The target is a stress-response A/B barrel domain-containing protein from the fungus Tilletia, or possibly one domain of it. Its binding site is mostly helical, with a hydrophobic patch bordered by charged and polar side chains and a neighboring loop.

Target sequence: MSTSEVIHCVYLKYNSDVSAEQQADVFRQFYELKDACKSSSGEPYIAKIQCGSENTSTEGAGKGFDHAFVVTFSSAEDVKYYVDEDPKHDEFKKFVKPLLADAFIFDFKPTTPDSTSPSA

The starting binder is a 120-residue nanobody: QVQLVESGGALVQPGGSLRLSCAASGFTSSIGVMSWYRQAPGKEREWVAAIVTASNGTSYEDSVKGRFTISRDDARNTVYLQMNSLKPEDTAVYYCARIDYVDSKLHTYWGQGTQVTVSS

Here is the predicted structure of the unmutated complex.
């Protein structure tokens, strides 16, 4: 089903000297952004955050990433605000940045390859 | 009561060096991120460098990489910014900041700033 929804995928790899406690703190704080992030009108705008601290894949292709987050936004406008303007997200990014060896981000709008919708 | 006090700002010639200090007091958390920001006249404050208080993680803004080094002295509870090969565009008020937890939420604390002027 075609929607204005945007899925924001974030994978984090921590520096080798970042403790398990520090990683758990980041994991929790990322999840808490759902409640902490507010629009310019003061309303929560993040629809969902799903997260995982263990890669359960057995394919050997995880590339050493430690945490995964899948964030659902209702619109591209919300994503732009989140990335460019949200003060809570900005504070979180600056806290996490020196802890990371790597990060991978992939955003997409859910699509159905055989959709028959006229607006596709 | 938490406090950040910057010092070491001065007038220096292009190509010169300067070391800024940020003395921190009153912080009780074991994990925080100490940062340097700078604000040139008429411009927005910009992030320069960061260091984790409990590990070796550092990060730098691209324009200062190779010229600036952030470090800490845990015995003095002090963070330093060693600035080498200074350029006129490095002229700014430099602010120390710490991102830390207060009641399970991130909060950013700021110092008052110290003036760095690079001119012939």
């Amino acid at each position: 089903m075609s929607t204005s929804e945007v899925i924001h995928c974030v994978y984090l790899k921590y520096n080798s000297d970042v403790s398990a406690e520090q990683q758990a703190d980041v994991f929790r704080q990322f999840y808490e952004l759902k409640d902490a992030c507010k629009s310019s009108s003061g309303e929560p705008y993040i629809a969902k955050i799903q997260c995982g601290s263990e890669n359960t894949s057995t394919e050997g292709a995880g590339k050493g990433f430690d945490h995964a987050f899948v964030v659902t936004f209702s619109s591209a406008e919300d994503v732009k605000y989140y990335v460019d303007e949200d003060p809570k997200h900005d504070e979180f990014k600056k806290f996490v940045k020196p802890l990371l060896a790597d990060a991978f981000i992939f955003d997409f709008k859910p699509t159905t390859p055989d959709s028959t919708s006229p607006s596709a | 009561q938490v406090q950040l006090v910057e010092s070491g700002g001065a007038l220096v010639q292009p190509g010169g060096s300067l070391r800024l200090s940020c003395a921190a007091s009153g912080f009780t958390s074991s994990i925080g991120v100490m940062s340097w920001y700078r604000q040139a006249p008429g411009k927005e404050r910009e992030w320069v460098a960061a260091i984790v208080t409990a590990s070796n993680g550092t990060s730098y803004e691209d324009s200062v990489k190779g010229r600036f080094t952030i470090s800490r002295d845990d015995a003095r509870n002090t963070v330093y910014l060693q600035m080498n090969s200074l350029k006129p565009e490095d002229t700014a008020v430099y602010y120390c900041a710490r991102i830390d937890y207060v009641d399970s939420k991130l909060h950013t604390y700021w110092g008052q700033g110290t003036q760095v002027t690079v001119s012939s």

Numbering runs sequentially along each chain, without an antibody scheme. Target residues F95, P98 and L99 form the patch, and the border includes D17, Q22, Q29 and E91. Every structure and every verdict on binding here is computed rather than measured. Each design mutates the best one so far, called the working design, and is compared with it.

Problem: For predicted binding, is the I99Y/S104K design an upgrade or a downgrade?

Solution: A predicted downgrade. In the binder's CDR3 loop, I99 rests against target K94 and F95, while S104 makes a backbone hydrogen bond with target Q29. The variant cannot be placed reliably, so its contacts are unknown, and neither mutation can be singled out.

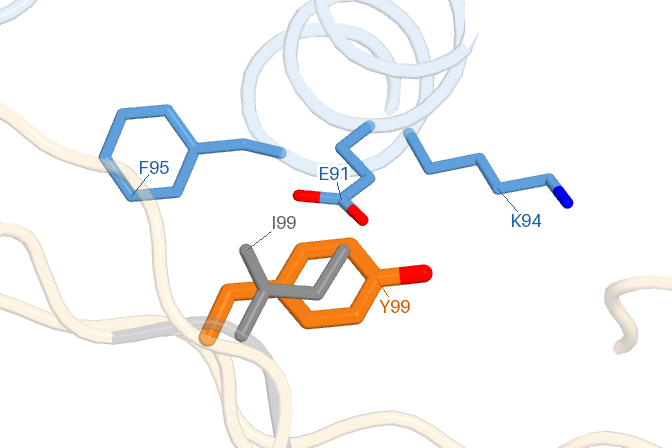
I99Y beside target E91, K94 and F95, with the old side chain gray, the new one orange and target residues blue. Here and below, any dashes link polar atoms that lie close in one sampled model; the text counts only contacts that most of the models share.

Problem: In which direction, if any, does I31T move predicted binding?

Solution: Sharply upward, in the model. This CDR1 residue trades packing against target Q22 for a backbone hydrogen bond with it. A smaller, polar side chain plausibly suits this polar edge better. I31T joins the working design.

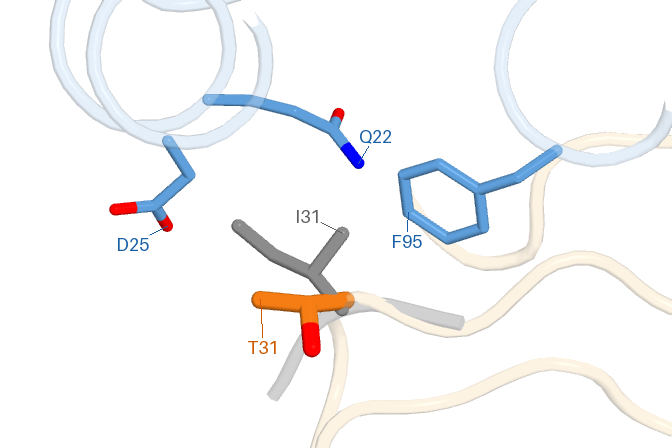
I31T with target Q22, D25 and F95.

Problem: Is the I99N design predicted to bind more strongly?

Solution: No, it is predicted to bind far more weakly. Isoleucine offers a nonpolar surface to target F95 and the hydrocarbon stem of K94. Asparagine yields no dependable complex, perhaps because its amide is costly to bury there.

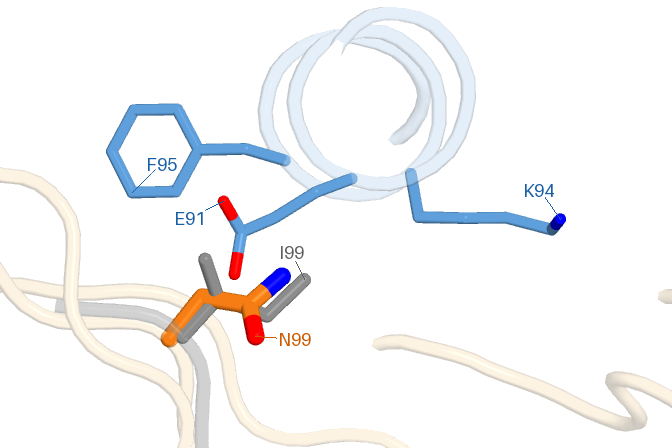
I99N laid onto the earlier design's pose, near target E91, K94 and F95.

Problem: Is A50D expected to make a stronger binder than the working design?

Solution: No, the prediction is much weaker binding. A50, in CDR2, sits against target P98. The new contacts are uncertain, but aspartate would probably push a charge against that nonpolar ring.

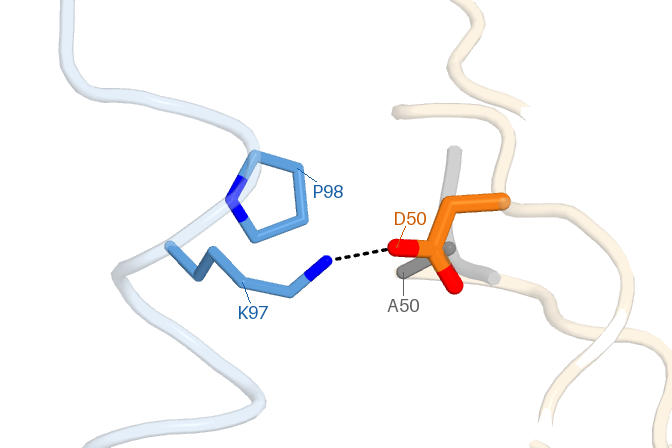
A50D next to target K97 and P98.

Problem: Is modelled binding preserved, improved or reduced following Y101R?

Solution: Greatly reduced, by the calculation. Y101 in CDR3 lies across target D25, Q29 and F95, and the arginine variant finds no convincing placement. Although D25 is acidic, a long, charged side chain may be a poor cover for F95.

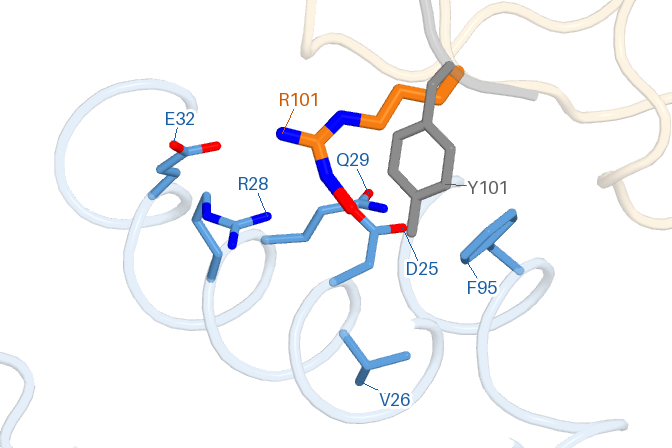
Y101R among target D25, R28, Q29, E32 and F95.

Problem: Should we expect G57R/S104R to bind more tightly or more loosely than the working design?

Solution: Far more loosely, the model says. Binder G57 only grazes target N15 and P98, while S104 hydrogen-bonds to target Q29. Either arginine could crowd the interface, but without a trustworthy structure or separate tests, the cause stays open.

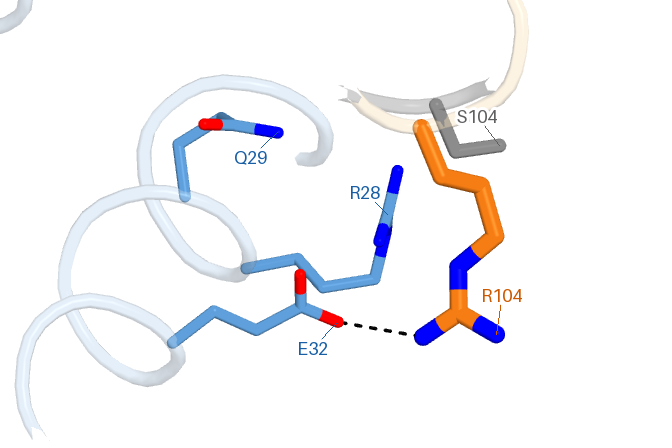
S104R near target R28, Q29 and E32.

Problem: Is S59M a predicted upgrade or downgrade for binding?

Solution: A large predicted downgrade. Serine at this CDR2 position touches target K97 and P98, whereas methionine keeps only K97. The binder's framework W47 also loses K97, although its T31 gains packing against target Q22. The longer side chain may disturb a close fit around the proline.

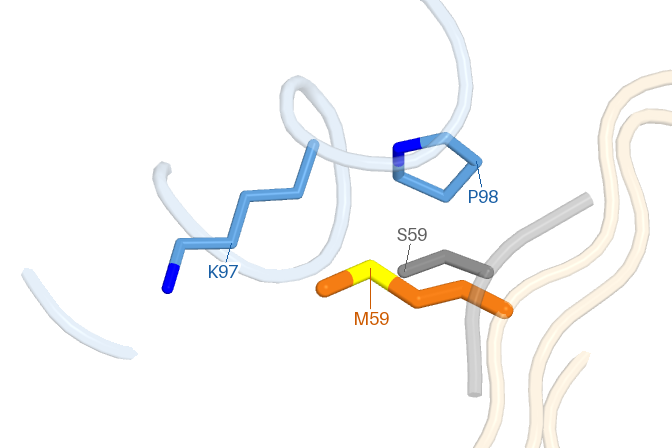
S59M beside target K97 and P98.

Problem: Which way, if at all, does computed binding shift with I99L?

Solution: Steeply downward, as computed. Isoleucine's contacts with target K94 and F95 give way to an unresolved arrangement. Leucine is the same size and similarly greasy but branches one carbon farther out, which suggests that shape matters here.

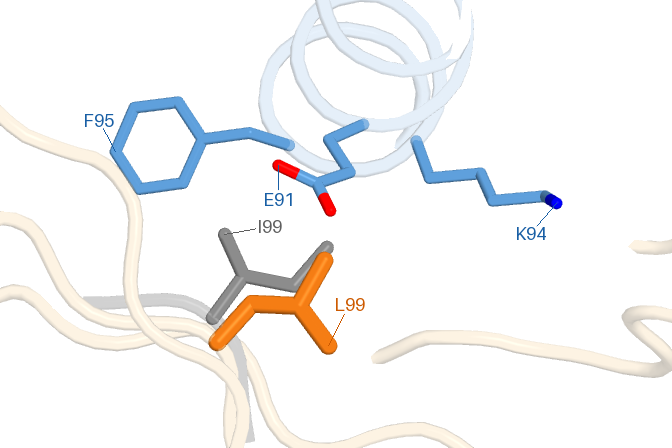
I99L with target E91, K94 and F95.

Problem: Is the S55M/Y101F design predicted to bind more strongly?

Solution: No, much weaker binding is predicted. Beforehand, binder S55 touches target D17, and Y101 meets target D25, Q29 and F95. Afterward, no placement is reliable. The added bulk at 55, the missing hydroxyl at 101, or both could be responsible.

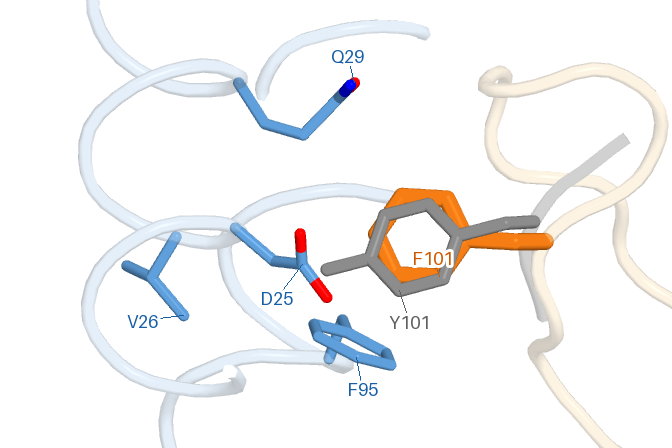
Y101F with target D25, V26, Q29 and F95.

Problem: Does Y101I give a stronger predicted binder than the working design?

Solution: Yes, stronger in the model. Isoleucine keeps the contacts with target D25, Q29 and F95, and binder L106 gains a backbone hydrogen bond with Q29. The aromatic ring seems dispensable, and a compact hydrophobe may let CDR3 settle closer. Y101I is carried forward.

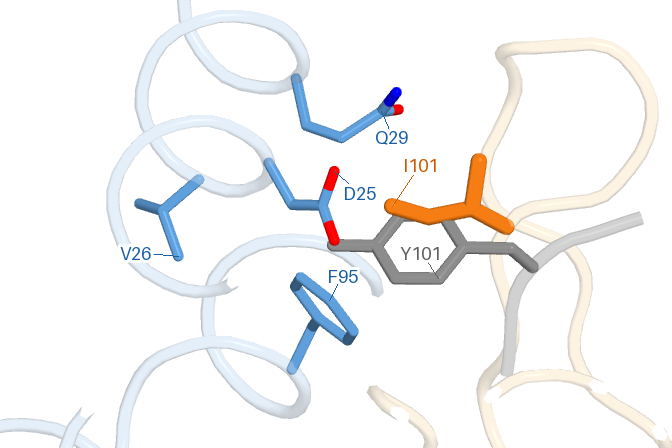
Y101I with target D25, V26, Q29 and F95.

Problem: Following S55L and N56Y, is predicted binding preserved, improved or reduced?

Solution: The prediction is heavily reduced. Leucine turns a glancing contact into packing against target D17 and V18, and binder Y37 picks up target K94. However, N56's hydrogen bonds to target D17 vanish, and the tyrosine replacing it finds no steady partner. The extra packing probably cannot repay that loss, though the mutations act together here.

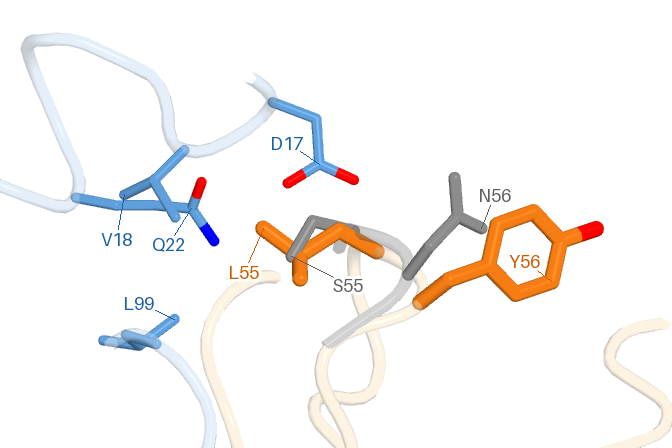
S55L and N56Y near target D17, V18, Q22 and L99.

Problem: Would S55Y be expected to bind more tightly or more loosely than the working design?

Solution: More loosely, by prediction. Where serine brushes the surface, tyrosine presses against target D17, V18, Q22 and L99. Yet binder N56, though unchanged, loses its hydrogen bonds to D17. Bulk at 55 appears to gain contact at its neighbor's expense.

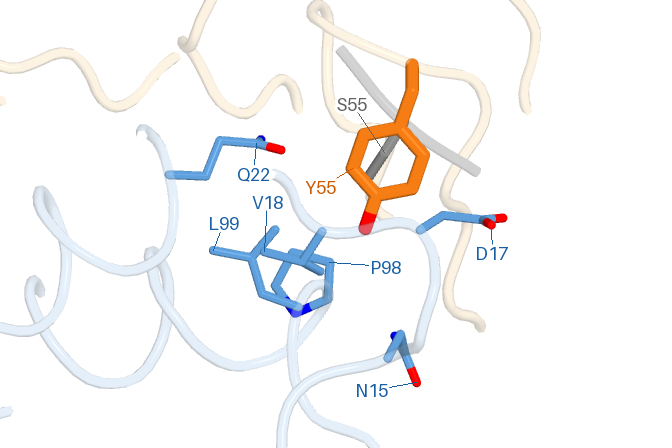
S55Y among target D17, V18, Q22 and L99.

Problem: For modelled binding, is V33F/L106Y an upgrade or a downgrade?

Solution: A major downgrade in the model. V33 in CDR1 covers target F95 and P98, while L106 in CDR3 nestles among target Q29, E91, F92 and F95. The variant's position is uncertain. Aromatic rings may overfill these spaces, but the two effects cannot be separated.

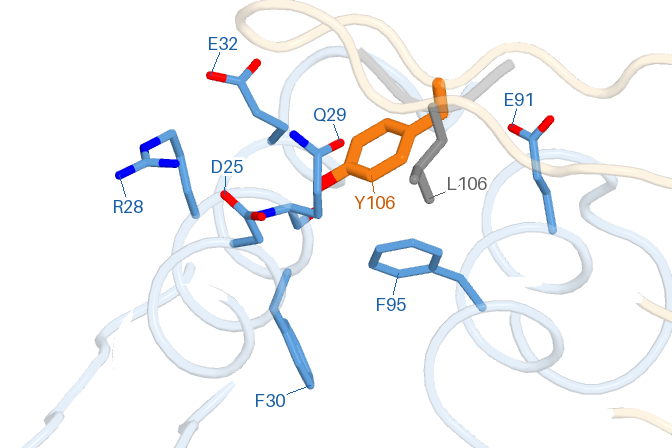
L106Y laid onto the earlier design's pose, with target residues including Q29, E91 and F95.

Problem: In which direction, if any, does S104G take predicted binding?

Solution: Neither; the prediction is about the same. Glycine keeps the backbone hydrogen bond with target Q29, suggesting that the serine side chain adds little. The working design retains S104.

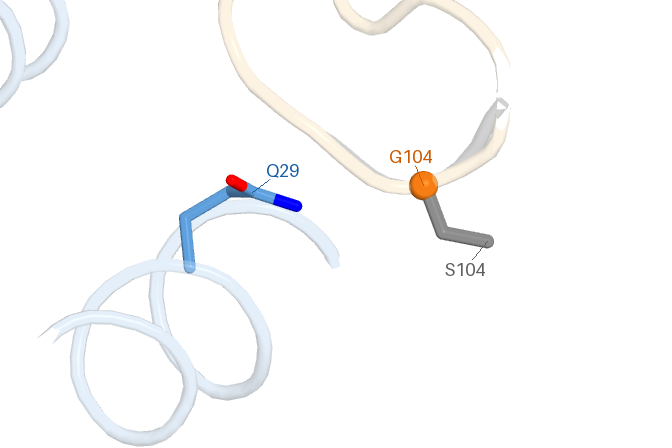
S104G beside target Q29.

Problem: Is the S55G/T58K design predicted to bind more strongly?

Solution: Yes, stronger binding is predicted. Both positions remain marginal, with G55 skimming target D17 and K58, like the threonine before it, skimming target P98. Nearby, binder A54 gains a backbone hydrogen bond with target Q22. Glycine's flexibility might allow this, but neither mutation is tested alone. Both enter the working design.

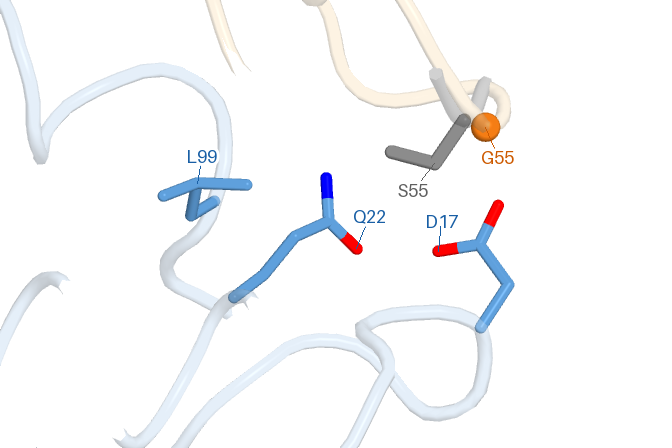
S55G near target D17, Q22 and L99.

Problem: Is I99W expected to make a stronger binder than the working design?

Solution: No, a far weaker one is expected. Tryptophan still touches target K94 and F95 but gives up E91. Elsewhere, binder A50 loses its packing against target P98, and binder A54 and T108 lose their backbone hydrogen bonds with target Q22 and E91, respectively. Such scattered losses suggest that the large ring shifts the whole binder.

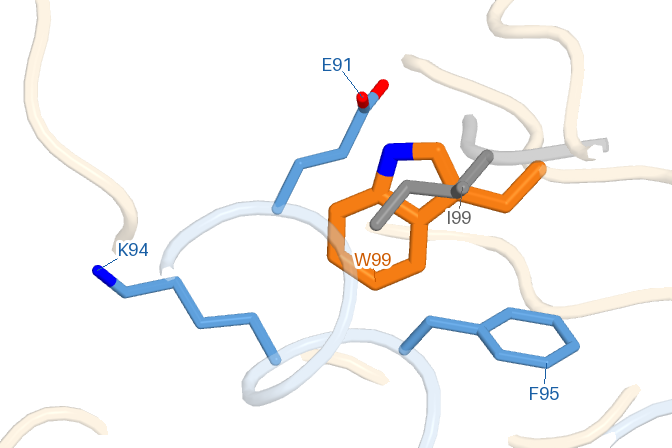
I99W with target E91, K94 and F95.

The best design overall carries I31T, S55G, T58K and Y101I. It has a confidently modelled interface and is predicted to bind far better than the start.

Final sequence: QVQLVESGGALVQPGGSLRLSCAASGFTSSTGVMSWYRQAPGKEREWVAAIVTAGNGKSYEDSVKGRFTISRDDARNTVYLQMNSLKPEDTAVYYCARIDIVDSKLHTYWGQGTQVTVSS

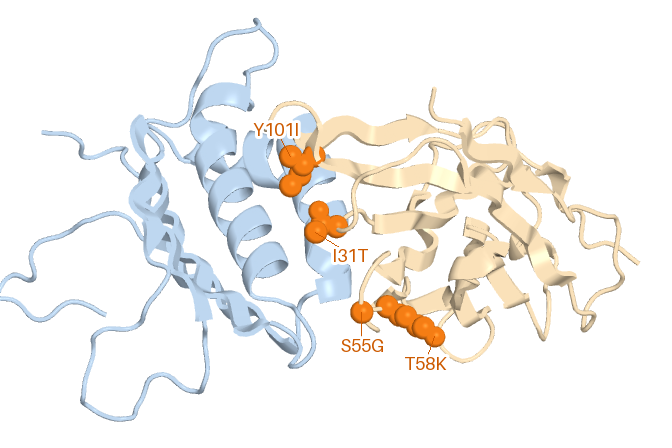
The final complex, with the target pale blue, the binder pale orange and side chains that differ from the start as orange spheres.

So what does this target want? The predictions favor compact hydrophobic side chains over its F95, P98 and L99 patch, supplied by binder V33, A50, V52, I99, I101 and L106. Isoleucine beats every alternative tried at 99, even leucine, and outperforms tyrosine and arginine at 101. Alongside them, binder W47 and a small S59 meet target K97.

Around the edge, the predictions favor threonine at binder position 31, glycine at 55 paired with lysine at 58, and intact hydrogen bonds: binder N56 to target D17, A54 to target Q22, S104 and L106 to target Q29, and T108 to target E91. They argue against aspartate at 50, arginine at 101 and extra bulk at 55, 59 or 99, where a larger side chain can cost contacts elsewhere in the interface.